Student: The target is a phosphoglycerate mutase family protein from Lactobacillaceae, with this sequence: MTRFYFVRHGKTQWNLEGRYQGAHGDSPLLATSFQDIKLLAQRLQGINIDHIYTSPLPRAALTAQALDYELGNKIPLTKIADLKEFDLGILEGEKFVTVEQKYPHLIWAFRHDPSQYQAQLVQGESFAEVIQRTTKFVVDLARQDADNRLTLLIVSHGGCLTAMIKSLIGVPLHLLRQDGGLSNTSLTTVDTYDQGKTFHLIQWNDTSFLQRHLNKSDTV

The starting design is a 67-residue minibinder: SKEEELERLEEIQNQLSFQIYLTQEKIKALEKQGKGGSKEAKALKKELKKLQKMFNEAKKKIKKLRQ

Backbone model:
Amino acid sequence: MTRFYFVRHGKTQWNLEGRYQGAHGDSPLLATSFQDIKLLAQRLQGINIDHIYTSPLPRAALTAQALDYELGNKIPLTKIADLKEFDLGILEGEKFVTVEQKYPHLIWAFRHDPSQYQAQLVQGESFAEVIQRTTKFVVDLARQDADNRLTLLIVSHGGCLTAMIKSLIGVPLHLLRQDGGLSNTSLTTVDTYDQGKTFHLIQWNDTSFLQRHLNKSDTV
Amino acid sequence: SKEEELERLEEIQNQLSFQIYLTQEKIKALEKQGKGGSKEAKALKKELKKLQKMFNEAKKKIKKLRQ
């Protein structure tokens, strides 16, 4: 089988402040996020990871680099533009509470029913656009694993990973958010046995290794 | 442009945060070996202060550009 580990980047200052981070805004990882990455590395210890693919956005790329450092600095690491977060347009850097007051139906759709999310209202990327670019990348990787042997780790973002993973496992668009979002530094495991024709969810949003209580600022 | 300068500063700030983390881990390792007062530990602590100053300078520049 081909095994995919999906990691949402570590917690950032804007995650803590409750601000939207998309394709154009960035904030630094928190000091505590490096400890979370170390705990994730301990959870992955003894697993032969063949390659790390990461969003090029600094919060994700740094999470991937820190994770590789904790795993022994030996895993090939490649930045992939298709793994970027949603372009959130004019929402970038705005506080959740302000945006929810201004665009209540749009944000409700983003969080609960993606089929109603009208990204053009904020000059952002649609779910269809994000799903197309991200799932194409993952399927192409699975097709290249002719011997069904690879274990691959993908570091990306909460919105992007949720849309990508749920679509890969066959969840229809209107239900992509039915299990909520992904937590910072969470580990999601997905397997394919047929070189990417079908994907099987093994574990969603595992945070058991983080040794702390999570709150609203840990999820999108 | 303003957007290009913000991206550059954000990249610098994130790279500095990782260098700060690595330097702190090196200091911790020396302290566990009883070498916290060593010449090597003192040099790392000086480097840590320099990195923290650069991080804060980048943070201030980013804040001004976002105003």
């Amino acid at each position: 089988m081909t095994r995919f580990y999906f990691v949402r980047h570590g917690k950032t200052q804007w995650n803590l402040e409750g601000r939207y981070q998309g394709a154009h805004g960035d904030s630094p990882l928190l000091a505590t996020s490096f400890q979370d990455i170390k705990l994730l590395a301990q959870r992955l210890q003894g697993i032969n990871i063949d390659h790390i693919y990461t969003s090029p956005l600094p919060r994700a790329a740094l999470t991937a680099q820190a994770l590789d450092y904790e795993l022994g600095n030996k895993i090939p690491l490649t930045k992939i533009a298709d793994l970027k977060e949603f372009d959130l347009g004019i929402l970038e850097g705005e506080k959740f509470v302000t945006v929810e007051q201004k665009y209540p139906h749009l944000i409700w759709a983003f969080r609960h029913d993606p089929s109603q999310y009208q990204a053009q209202l904020v000059q952002g990327e649609s779910f269809a656009e994000v799903i197309q670019r991200t799932t194409k990348f993952v399927v192409d990787l699975a097709r290249q694993d002719a011997d069904n042997r690879l274990t691959l780790l993908i570091v990306s973002h909460g919105g992007c990973l949720t849309a990508m993973i749920k679509s890969l496992i066959g969840v229809p668009l209107h239900l992509l958010r039915q299990d909520g979002g992904l937590s910072n530094t969470s580990l999601t495991t997905v397997d394919t046995y047929d070189q990417g024709k079908t994907f099987h969810l093994i574990q969603w949003n595992d945070t058991s290794f983080l040794q702390r209580h999570l709150n609203k600022s840990d999820t999108v | 442009s303003k957007e290009e300068e913000l991206e550059r500063l954000e990249e610098i700030q994130n790279q500095l945060s990782f260098q700060i983390y690595l330097t702190q881990e090196k200091i911790k390792a020396l302290e566990k070996q009883g070498k916290g007062g060593s010449k090597e530990a003192k040099a790392l602590k000086k480097e840590l202060k320099k990195l923290q100053k650069m991080f804060n300078e980048a943070k201030k520049k980013i804040k001004k550009l976002r105003q």

How does it sit?

Tutor: Its first helix supplies most of the interface. Glu10, Gln13 and Asn14 meet the target's loop around Asp26 and Pro28, while Phe18, Tyr21 and Leu22 cover a helical surface including target Phe34, Leu62 and Tyr69. From the second helix, Phe55 touches target Pro28, and Arg66 reaches target Trp14 and Asp26. Every structure and binding outcome here is computed rather than measured.

Student: How is the thermodynamic favourability of binding affected by Tyr21→Trp/Arg66→Ile?

Tutor: It is predicted to go down. Trp21 still lies against target Phe34 and Tyr69 but lacks tyrosine's hydrogen bond to target Glu70. Ile66 gives up arginine's contacts with target Trp14 and the Asp26 backbone. Either replacement could be responsible.

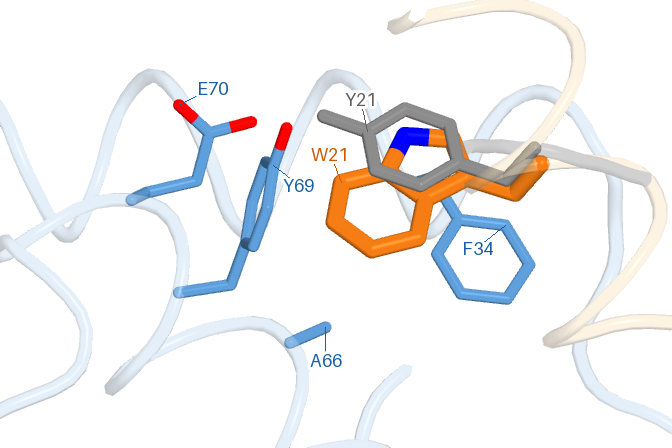
Tyr21→Trp is shown with the old side chain gray, the new one orange, and target Phe34, Ala66, Tyr69 and Glu70 blue. Only one of the repeated predictions is pictured each time, with dashes for its possible hydrogen bonds; the text counts only contacts that most of the models share.

Student: Is binding lost with Glu11→Asp/Phe55→Leu?

Tutor: Yes, predicted binding declines. Glu11 only grazes target Pro58, whereas Asp11 forms a salt bridge with target Lys79. However, Leu55 loses phenylalanine's contact with target Pro28, and the binder's hydrogen bonds to target Asp26 disappear.

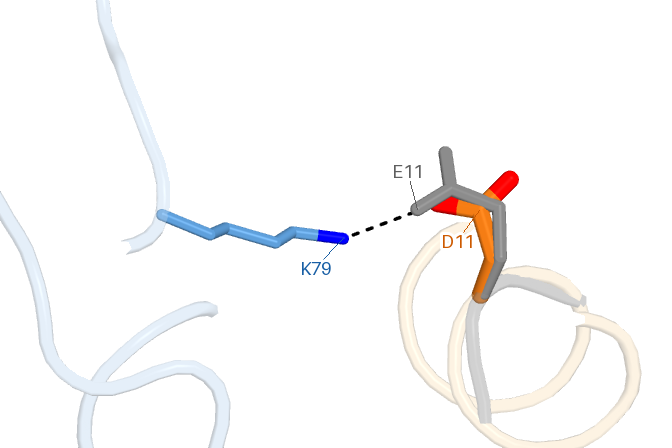
Glu11→Asp is shown near target Lys79, with the old binder laid onto the new pose.

Student: True or false: Glu10→Leu/Ser17→Tyr would outperform the starting design.

Tutor: False, it is expected to underperform. Leu10 touches target Asp26 as glutamate does. Tyr17 reaches well beyond serine, contacting target Pro28, Phe34 and Leu62 and hydrogen bonding to the Leu29 backbone. Binder Gln13 loses target Pro28, so the ring may crowd its neighbours.

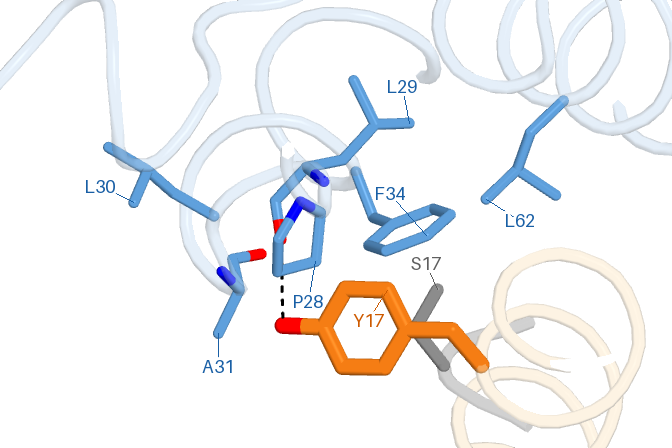
Ser17→Tyr is shown with target Pro28, Leu29, Phe34 and Leu62.

Student: Will Gln13→Arg/Phe18→Trp let the binder engage the target more strongly?

Tutor: Yes, more strongly in the predictions, making this the best design so far. Arg13 keeps target Pro28 and adds a salt bridge to Asp26. Trp18 retains target Leu62 and Ala66 while trading Gln65 for Phe34 and Tyr69. The larger ring plausibly suits that hydrophobic patch, though neither replacement can be credited alone.

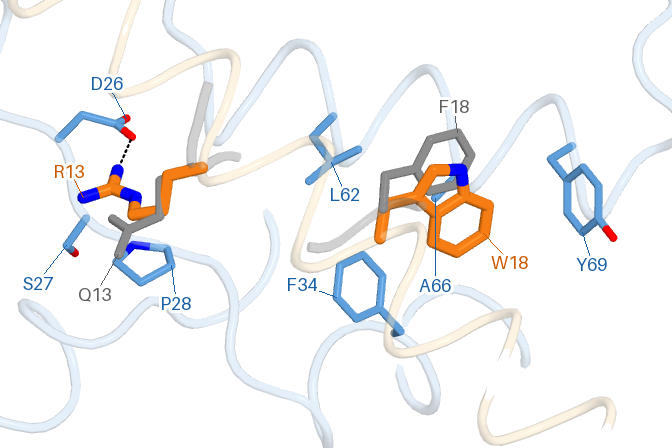
Gln13→Arg/Phe18→Trp is shown with target Asp26, Pro28, Phe34, Leu62 and Tyr69.

Student: Is adding Asn14→Gln something I'd regret ordering, binding-wise?

Tutor: No, it improves predicted binding and is carried forward. Gln14 keeps the hydrogen bond to target Asp26, adds others to the backbone of Ser27 and Leu29, and nestles against Pro28, Pro58 and Leu62. Its extra methylene apparently brings the amide within reach of the loop backbone. Binder Arg13 swaps its salt bridge for a hydrogen bond to target Asp26's backbone.

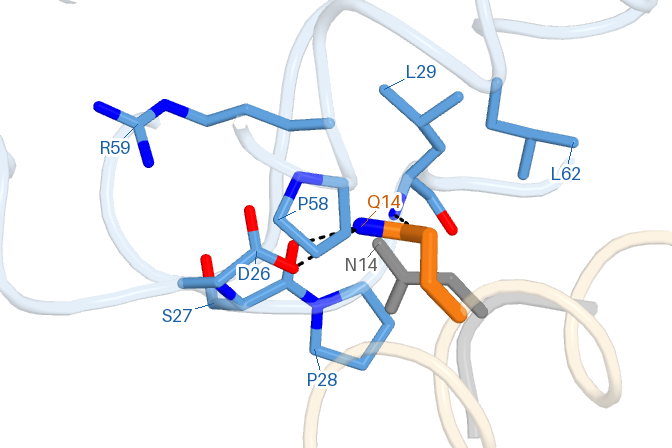
Asn14→Gln is shown with target Asp26, Ser27, Pro28 and Leu29.

Student: What does Tyr21→Leu do to the favourability of binding?

Tutor: It falls sharply in the predictions. Tyr21 rests against target Phe34 and hydrogen bonds to Gln35. With leucine, the binder cannot be placed reliably, so there are no trustworthy new contacts to explain the drop.

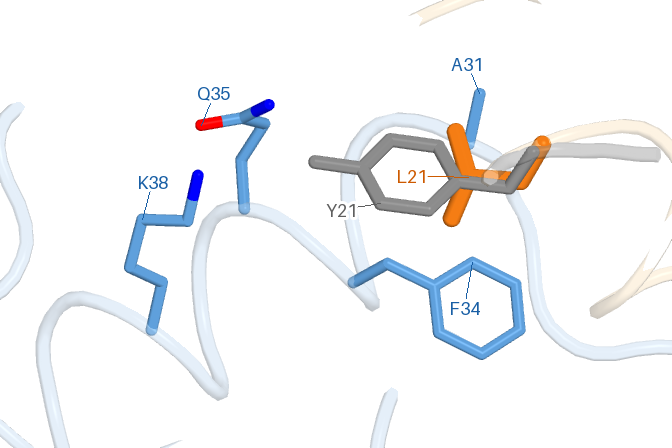
Tyr21→Leu is shown near target Phe34 and Gln35, with the variant laid onto the earlier design's pose.

Student: Is binding lost with Glu10→His/Phe55→Leu?

Tutor: Yes, modelled binding declines. His10 preserves the contact with target Asp26, but Leu55 again fails to hold target Pro28. Both designs containing Leu55 do worse, which suggests the ring matters, although neither isolates it.

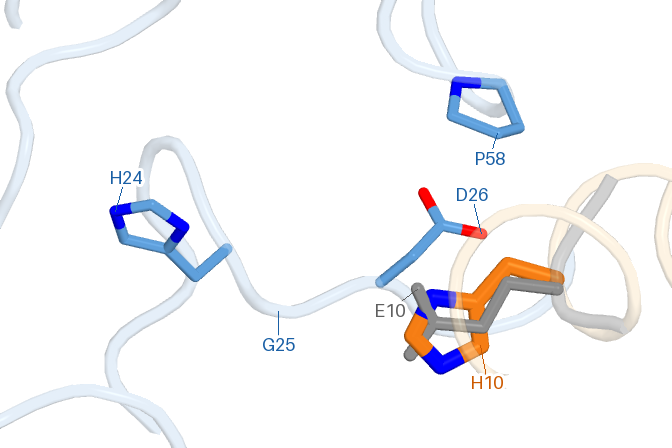
Glu10→His is shown with target His24, Gly25, Asp26 and Pro58.

Student: True or false: Glu10→Tyr would outperform the best design so far.

Tutor: True, it is predicted to, and it is kept. Tyr10 covers target Gly25 as well as Asp26, and binder Gln14 gains target Arg59, though binder Glu11 loses a salt bridge to target Lys79. A broad, neutral ring probably suits this loop better than a negative charge beside an aspartate.

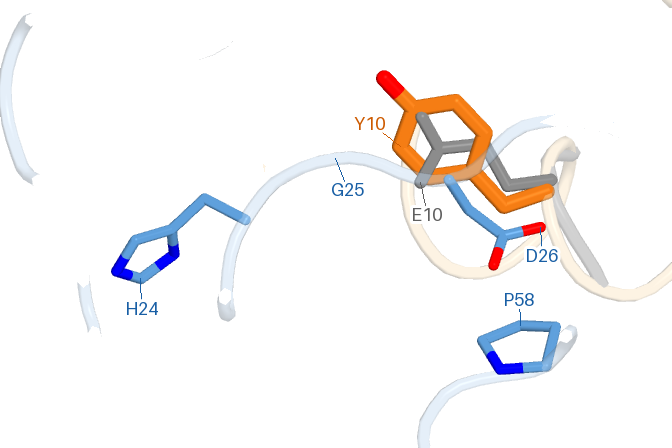
Glu10→Tyr is shown with target His24, Gly25, Asp26 and Pro58.

Student: Will Gln14→Asp/Leu22→Asn let the binder engage more strongly?

Tutor: No, far less strongly, by prediction. Asp14 loses all of glutamine's hydrogen bonds and touches only target Leu62, while Asn22 gives up leucine's contact with target Tyr69. A short acid seems ill suited to the loop, as does a small polar group to that aromatic neighbour.

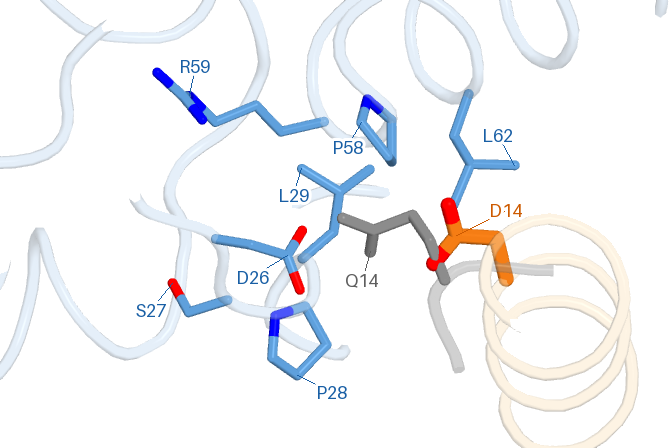
Gln14→Asp is shown with target Asp26, Ser27, Leu29 and Leu62.

Student: With Tyr10 in place, would I regret ordering Tyr21→Leu?

Tutor: Probably; predicted binding gets much worse. Leu21 keeps target Phe34 but loses Gln35, and new salt bridges elsewhere do not compensate. Tyr21 has no hydrogen bond in the best design so far, so its ring's reach and shape may be what counts.

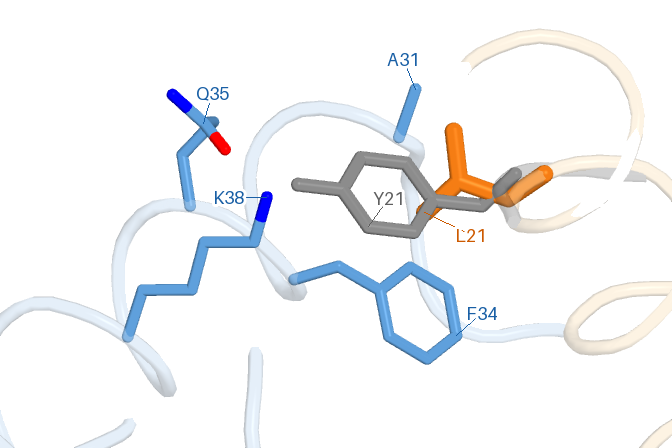
Tyr21→Leu is shown with target Ala31, Phe34, Gln35 and Lys38.

Student: How is the favourability of binding affected by Leu22→Ile/Arg66→Gln?

Tutor: It is computed to go down. Ile22 touches target Tyr69 as leucine does, and Gln66 loses only arginine's glancing contacts around target Trp14 and Glu92. The contacts don't explain this result.

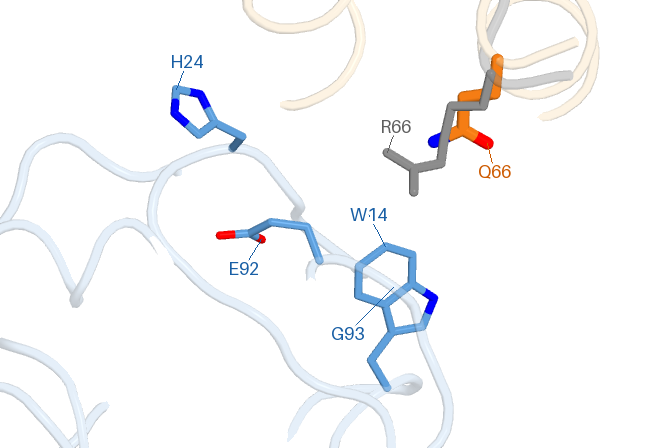
Arg66→Gln is shown with target Trp14, His24, Glu92 and Gly93.

Student: Is binding lost with Glu11→Ile/Gln14→Glu?

Tutor: Yes, predicted binding declines steeply. Binder position 11 merely brushes target Pro58 either way. Glu14 has glutamine's length but loses its hydrogen bonds and puts a negative charge near target Asp26. Its carboxylate cannot donate hydrogen bonds as the amide does, a likely cause, though Ile11 may contribute.

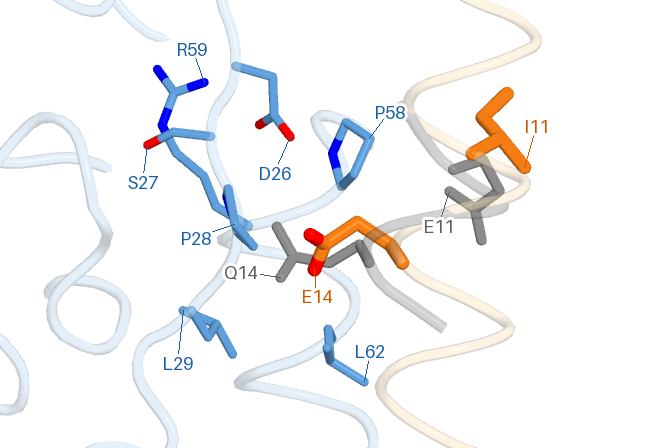
Glu11→Ile/Gln14→Glu is shown with target Asp26, Ser27, Leu29 and Pro58.

Student: True or false: Arg66→Asn would outperform the best design so far.

Tutor: False, the two are expected to roughly tie, so Arg66 stays. Arginine only skims target Trp14, His24, Glu92 and Gly93, and asparagine makes no lasting contact. That hints that Ile22 is the costlier half of Leu22→Ile/Arg66→Gln.

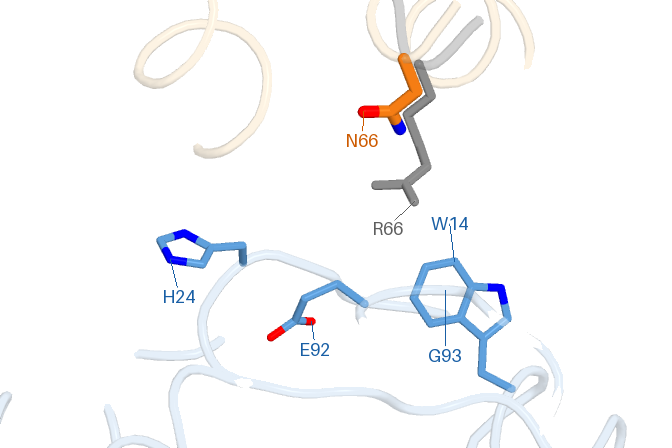
Arg66→Asn is shown with target Trp14, His24, Glu92 and Gly93.

Student: Will Gln14→Asn let the binder engage more strongly?

Tutor: No, less strongly in the model. Asn14 still hydrogen bonds to target Asp26 but loses the backbone of Ser27 and Leu29, along with the surrounding packing. This supports the idea that the amide needs glutamine's reach.

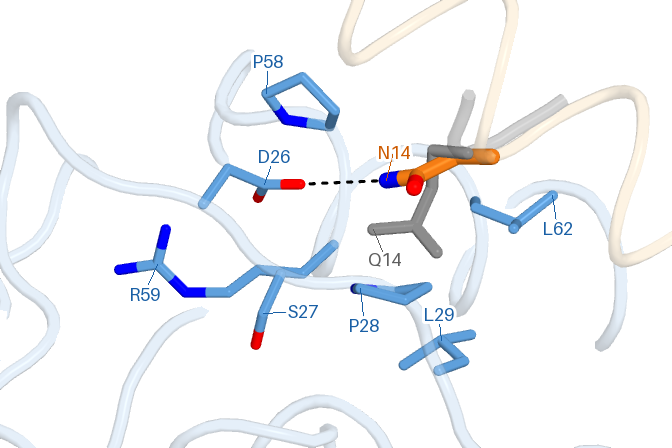
Gln14→Asn is shown with target Asp26, Ser27, Pro28 and Leu29.

Student: Is Ser17→Tyr by itself something I'd regret ordering?

Tutor: Probably; predicted binding gets far worse. Ser17 sits lightly against target Pro28, Leu29, Phe34 and Leu62. Tyr17 adds hydrogen bonds to the backbone of target Leu29 and Ala31, but binder Gln14 loses its bonds to target Asp26 and Ser27. The added bulk seems to disturb a more valuable arrangement.

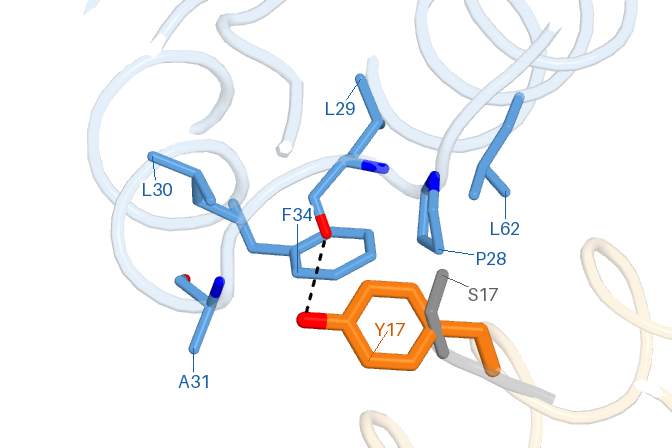
Ser17→Tyr is shown with target Pro28, Leu29, Ala31 and Phe34.

Student: Which design is best overall?

Tutor: The one carrying Glu10→Tyr/Gln13→Arg/Asn14→Gln/Phe18→Trp, which is predicted to bind far better than the start: SKEEELERLYEIRQQLSWQIYLTQEKIKALEKQGKGGSKEAKALKKELKKLQKMFNEAKKKIKKLRQ

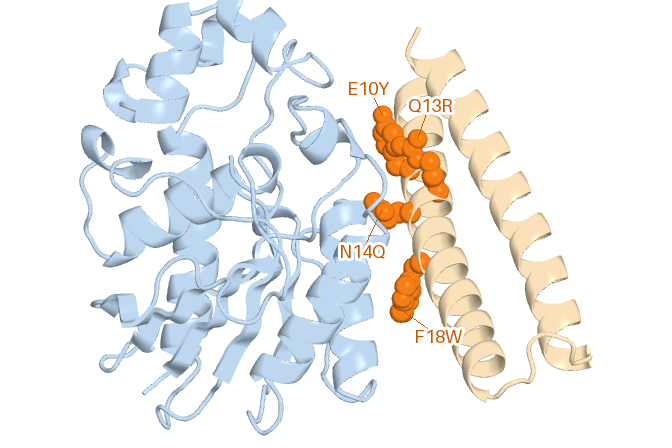
The whole final complex is shown with the target pale blue, the binder pale orange, and side chains that differ from the start as orange spheres.

Student: So what does this target want from a binder?

Tutor: Along the target's loop from Gly25 to Leu29, the predictions favor tyrosine at binder position 10 and, most clearly, glutamine at 14, a neutral amide long enough to reach the backbone. Binder Arg13 and Phe55 both lie against target Pro28, though their support comes from paired replacements.

On the target's helical surface around Phe34, Leu62 and Tyr69, they favor aromatic and hydrophobic side chains: binder Tyr21 and, again on paired evidence, Trp18 and Leu22.

They argue against an acid or a shorter side chain at binder position 14, tyrosine's bulk at 17, and leucine at 21 or probably 55. Extra contacts appear not to pay when they disrupt the hold on the loop.